The target is an MIP18 family-like domain-containing protein from Mesangiospermae.

Target sequence: MELINANPVIHEKRERRTRQAPENIDENAPEAIDQLEIFDHIRDIKDPEHPYSLEDLNVVNEDSVEINDELSHVRVTFTPTVEHCSMATIIGLCLRVKLMRSLPPRYKVDIRLTPGSHATEAAVNKQLSDKERVAAALENSNLLDIVEECLSPTLG

Starting binder: NPPTLEEMIRHYERLLRAAISMFGEFLETFEGSEDRETRREFAEALAQIRRYIEEYIEILRRLQ

Predicted structure:
């Protein structure tokens, strides 16, 4: 069974939409955050193992994002390229870090594996939901260096 | 431009260090957990670190 995907299937990228200003005239209303904006934050994240983006590898796509702006809640489900991907938790950390940095502080970010996509799904999801351990882990320079490298291609 | 053998070695070494660090940092998440299935899954994932070690050693063999 292959633990490292040497020949990943490359997904064709969708053209990036230009975000448009809202049409409402209330200058004091906060601008709503939608599904495409979330996807634009994460689509260019580099896979830790391969020189391809998460969108290129179809680890995430536009349908991976569930957002409820009224409750300030976003969920991203992701699908590693192989069932036994050892980098699954690191991919999830990259997603979480990027969104926590990119979204207003009120947002709650929930990162999970696509159900049925990974052999150790429950363990990975438990790691990603342990916010205190995630924060502590990201102070580790070995782990943070990889995460930052994966985030380096993303746009602000 | 394909990566050189040295670049591949450095890449896998960094991934191995990151993976070891990641599993080490999350040991506390599973300590005391009553969910035996999730603990078993974590142990399985940790055991797969051996695959990264084997890849790193294989690449080193190809160097010399």

Every structure, gain, loss and neutral effect described here is computed rather than measured.

## Design 1: F26->D + E28->Y

In the binder's first helix, F26 lies against target Q127, R133, V134 and A137, while E28 forms a salt bridge with target R133. The predicted verdict on replacing both is a large loss. The pose shifts, D26 finds no steady partner, and Y28 only grazes target R133. Lost aromatic packing and lost charge pairing may both contribute. The starting binder remains the baseline.

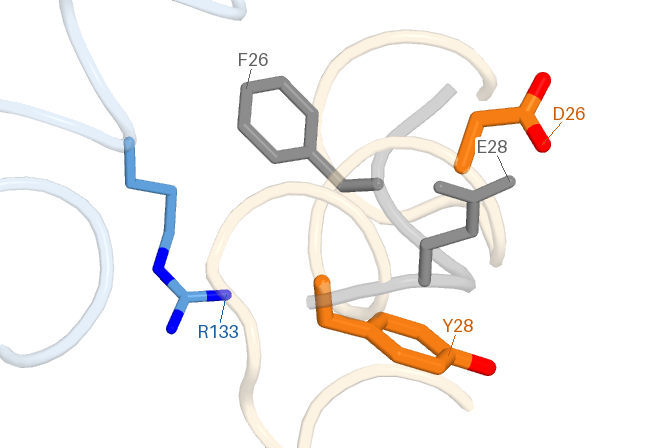
F26->D + E28->Y near target R133, with old side chains gray, new ones orange and target residues blue. Here and below, any dashes link polar atoms that lie close in one sampled model; the text goes by what most predictions agree on, which may be fewer bonds.

## Design 2: Y12->H

Y12, in the first helix, rests on target I4. Set against the baseline, the histidine variant is predicted to bind less well. H12 makes no lasting contact, suggesting that the smaller, more polar ring covers the isoleucine poorly.

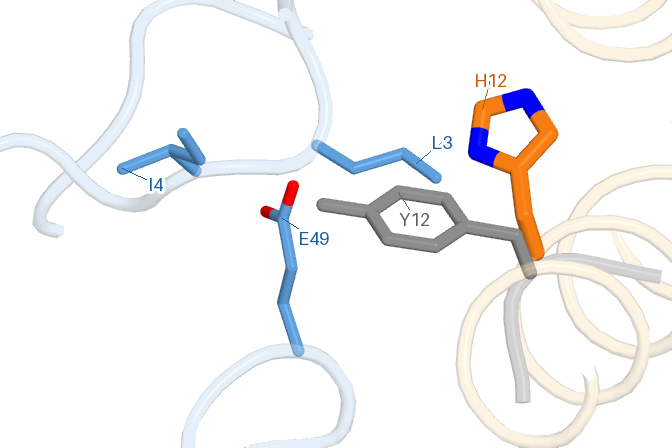
Y12->H beside target L3, I4 and E49.

## Design 3: F30->Q

F30, late in the first helix, contacts target A123, K126 and Q127. Glutamine seems to diminish predicted affinity sharply. The binder shifts and Q30 merely brushes target R133. A flexible amide probably cannot replace the broad nonpolar face that the ring presents to this target helix.

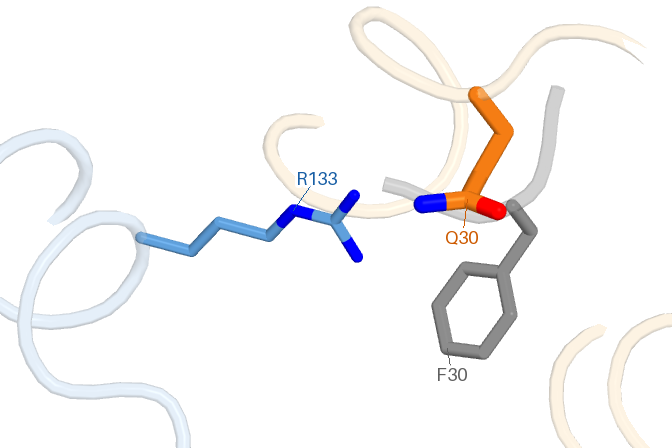
F30->Q with target R133.

## Design 4: R51->F

R51, in the second helix, has no steady target partner. With phenylalanine, the computed verdict is neutral, and the mutation is not kept. F51 also stays out of contact, which probably explains why so different a side chain is tolerated.

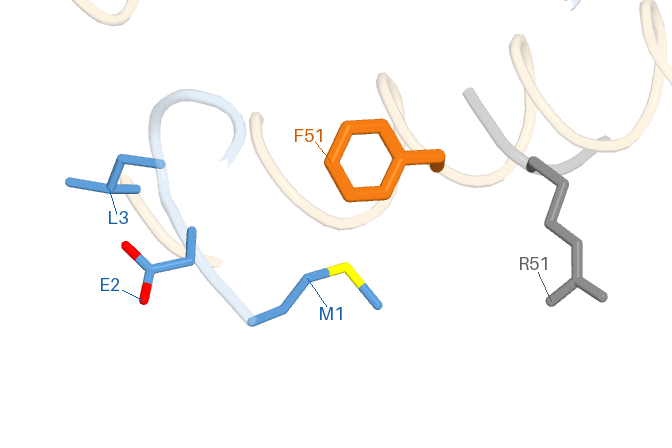
R51->F with target M1, E2 and L3.

## Design 5: L15->K + F26->E

Along the first helix, L15 meets target loop residues P48 and E49, and F26 covers the patch around target Q127 and A137. The variant's predicted binding is far inferior to the baseline's. No reliable pose emerges. Burying charges at two packing positions is probably costly, though their effects cannot be separated.

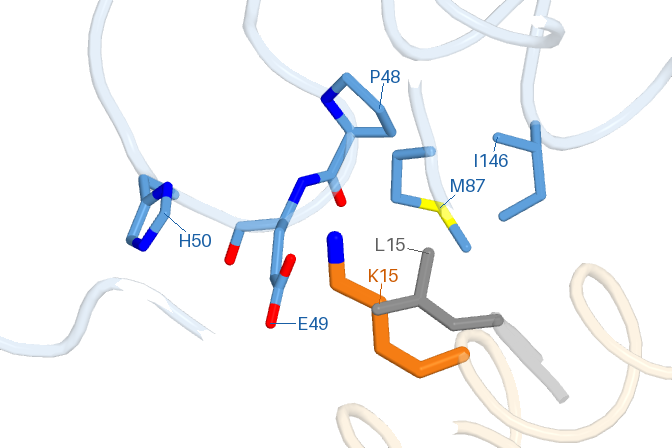
L15->K, laid onto the baseline pose, with target P48, E49, M87 and I146.

## Design 6: R14->Q

R14, in the first helix, leans on target I146 and forms a salt bridge with target E149. Glutamine appears to weaken modelled binding greatly. The binder cannot be placed with confidence, but the baseline contacts suggest that arginine's reach and positive charge matter here.

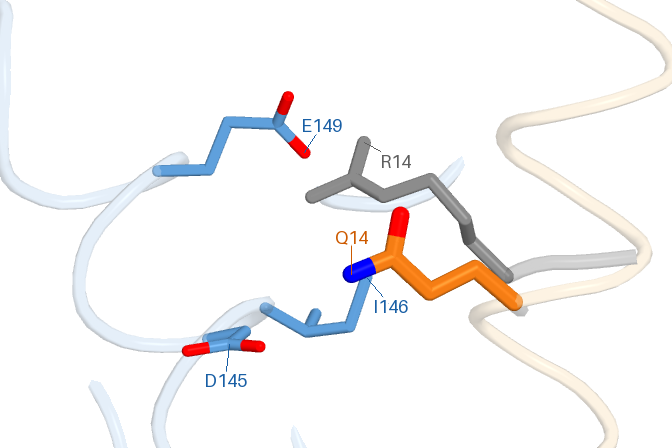
R14->Q near target D145, I146 and E149.

## Design 7: E41->P

E41, in the second helix, touches target T120 and hydrogen-bonds to the backbone of target A122 and A123. The prediction for proline is a heavy loss, and the pose is uncertain. Proline cannot reproduce those side-chain bonds and, lacking a backbone amide hydrogen, may also distort the helix.

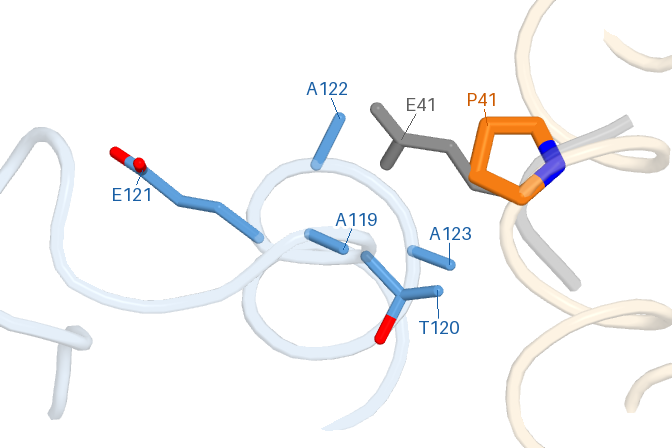
E41->P beside target T120, A122 and A123.

## Design 8: A19->I

A19, in the first helix, only just reaches target M87 and I90. The isoleucine variant is about equal to the baseline in predicted binding and is not retained. I19 settles against target S86, so there appears to be room for a larger side chain, but little reward.

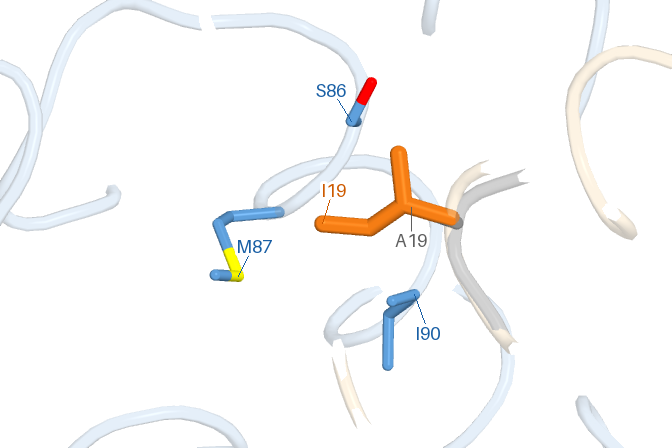
A19->I with target S86, M87 and I90.

## Design 9: F42->H + Y56->M

In the second helix, F42 rests against target Q127, while Y56 has no steady contact. The computed verdict is a gain, and this design becomes the baseline. H42 hydrogen-bonds to target Q127, and M56 remains unengaged. Elsewhere, binder I49 reaches target M87 and binder Y52 reaches target E49. This comparison alone cannot assign credit to either mutation.

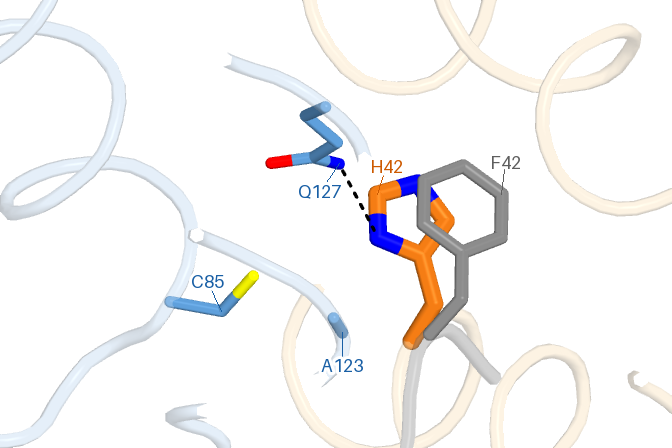
F42->H near target C85, A123 and Q127.

## Design 10: M22->L + F26->N

M22 sits against target S86, T89 and L143, while F26, one turn along, covers target Q127, R133, V134 and A137. Compared with the baseline, the variant has far poorer predicted binding. In a shifted pose, L22 retains target T89 and L143, but N26 only skims target R133 and A136. Losing the ring is a plausible cause, although leucine may contribute.

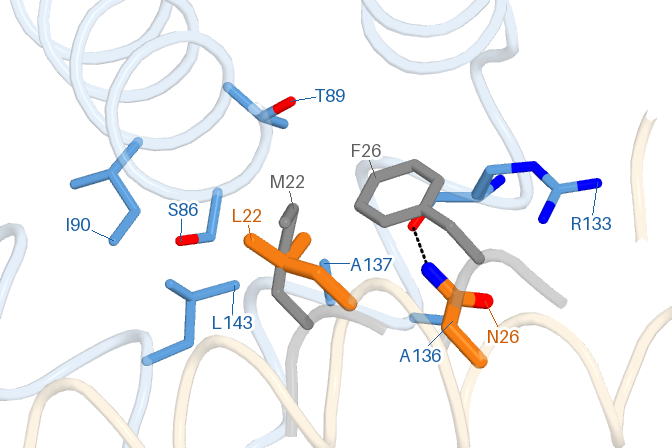
M22->L + F26->N with target T89, R133, A136 and L143.

## Design 11: L15->F + A18->G

L15 now nestles among target P48, E49, M87 and I146, and its helix neighbour A18 also touches target I146. The paired mutations seem to reduce computed affinity severely, leaving no dependable pose. Phenylalanine may crowd the site, while glycine removes a packing methyl group and may loosen the helix.

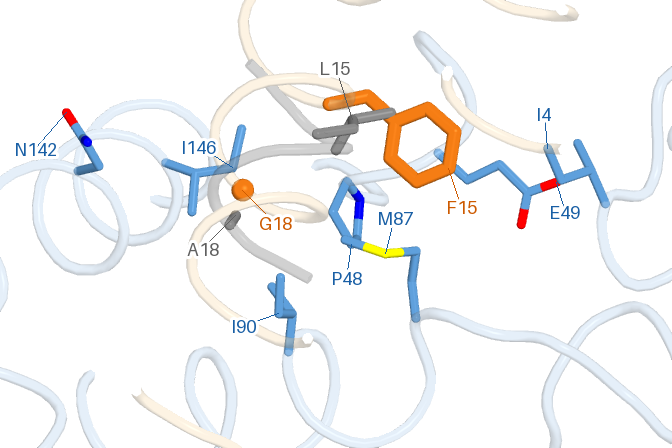
L15->F + A18->G among target P48, E49, M87 and I146.

## Design 12: H42->F

H42, which hydrogen-bonds to target Q127, reverts to phenylalanine. The predicted result is a gain, giving a new baseline. F42 lies against target Q127 again, and binder E41 gains contact with target T120. Nonpolar packing apparently serves better here than a hydrogen bond that must compete with water. Only Y56->M now separates the baseline from the start, so that mutation accounts for the earlier gain.

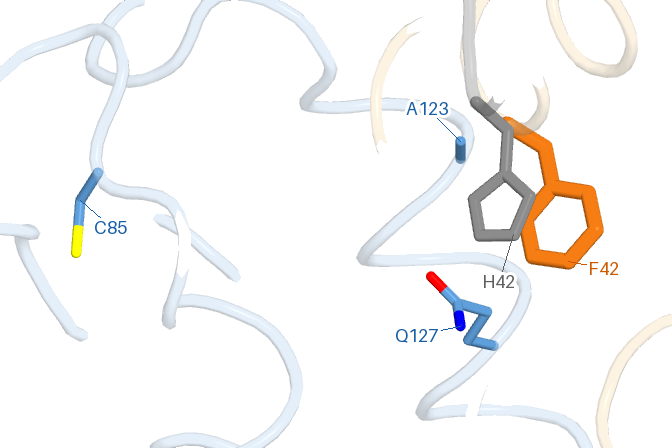
H42->F near target C85, A123 and Q127.

## Design 13: G32->E + I49->Y

G32, in the first helix, has no steady partner, and I49, in the second, touches target S86 and M87. Predicted binding is superior to the baseline's, and both mutations are carried forward. The pose shifts, with E32 forming a salt bridge to target R133 and Y49 lying against target S86 and hydrogen-bonding to its backbone. Either new polar link could underlie the improvement.

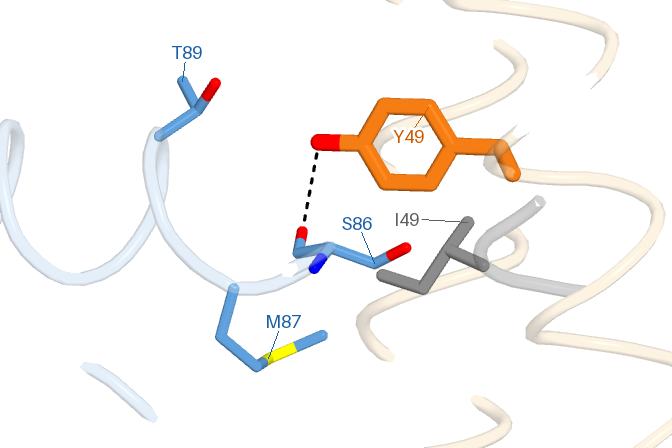
I49->Y beside target S86, M87 and T89.

## Design 14: Y49->M

Binder Y49 supplies both packing and a backbone hydrogen bond at target S86. Methionine appears to lower predicted affinity steeply. M49 touches target S86 and M87, but the bond is gone, the pose shifts, and binder R14 loses its salt bridge to target D145. Nonpolar contact alone seems insufficient to hold the arrangement that tyrosine supports.

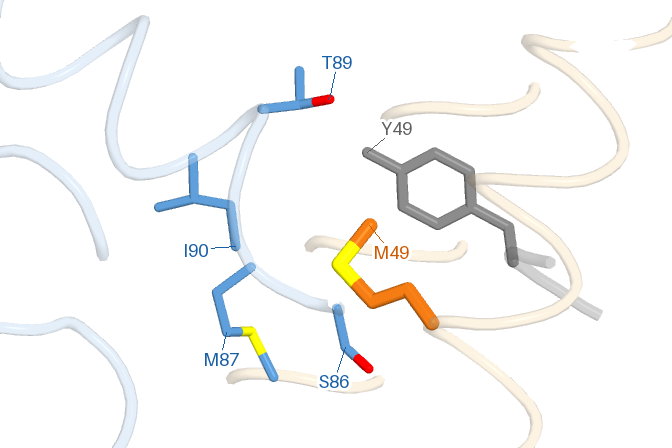
Y49->M with target S86, M87, T89 and I90.

## Design 15: Y52->E

Y52, in the second helix, spans target I4, E49, S86 and M87 and hydrogen-bonds to that glutamate. The modelled verdict is a loss. E52 turns to target H84, C85 and S86, hydrogen-bonding to the latter two. These bonds apparently do not repay the lost ring packing, and a negative charge near target E49 may also be unfavourable.

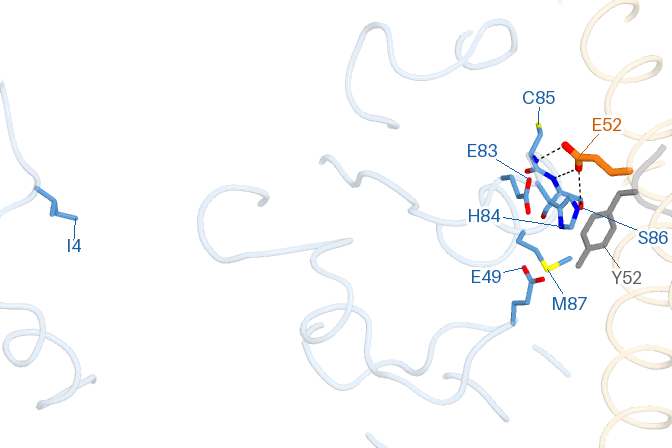
Y52->E among target I4, E49, H84, C85 and S86.

## Design 16: E25->M + M56->Y

E25, in the first helix, touches target A137 and makes a backbone hydrogen bond with target Q127, while M56 now meets target I4. The variant falls far below the baseline in predicted binding. M25 keeps target A137, and Y56 touches target I4 and M87 and hydrogen-bonds to target E49 and S86. These contacts do not explain the decline, though binder F26 losing target T89 and V124 hints at a poorer fit elsewhere.

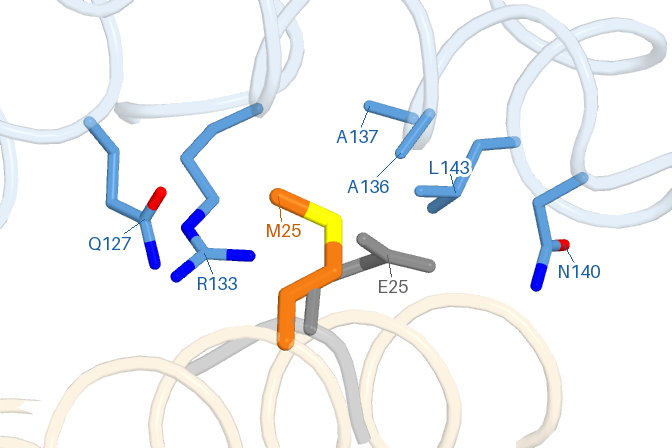
E25->M near target Q127, A137 and N140.

## Design 17: E25->R + E32->D

E25 contacts target Q127 and A137, and E32 pairs with target R133. Together, the mutations seem to diminish predicted affinity greatly, and no trustworthy pose results. Arginine might be repelled by target R133, while the shorter aspartate might fail to reach it.

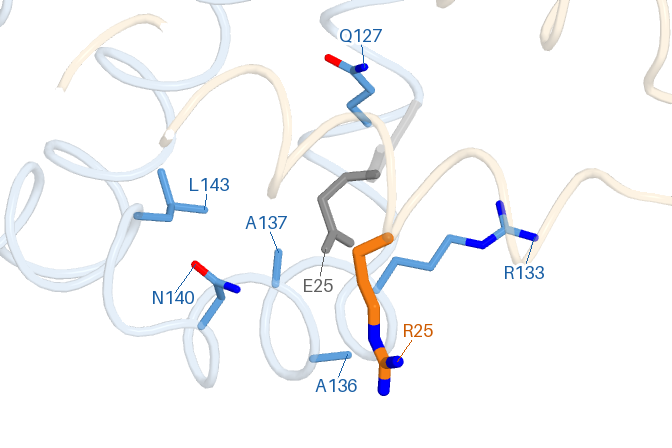
E25->R with target Q127, R133 and A137.

## What the target asks of a binder

Design 13 is the best overall. It differs from the start by G32->E + I49->Y + Y56->M and is predicted to bind far better, with a confidently modelled interface.

Final binder: NPPTLEEMIRHYERLLRAAISMFGEFLETFEESEDRETRREFAEALAQYRRYIEEMIEILRRLQ

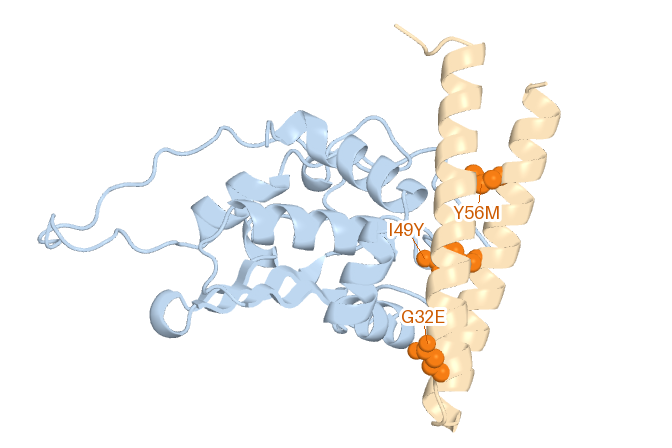
The whole final complex, with the target pale blue, the binder pale orange and side chains that differ from the start as orange spheres.

On the binder's first helix, the predictions favour a nonpolar strip flanked by complementary charges. L15 meets target P48 and M87, A18 meets target I146, M22 meets target T89 and L143, and aromatic F26 lies against target V124 and Q127. At one end, positive R14 pairs with target D145 and E149, and at the other, negative E32 pairs with target R133. Y12 and F30 are also preferred to their replacements, at least in the starting pose.

On the second helix, the predictions favour phenylalanine over histidine at 42, methionine over tyrosine at 56, and tyrosines at 49 and 52, which combine packing with hydrogen bonds to the target loops around S86 and E49. Binder positions 19 and 51 tolerate the substitutions tried.

The models argue against glutamine at 14, proline at 41 and removal of either of those tyrosines. Polar replacements at 26 and changes at 15 or 25 also fare badly, although each is seen only alongside a second mutation. Extra hydrogen bonds do not guarantee better predicted binding, and they seem most useful where aromatic packing is preserved.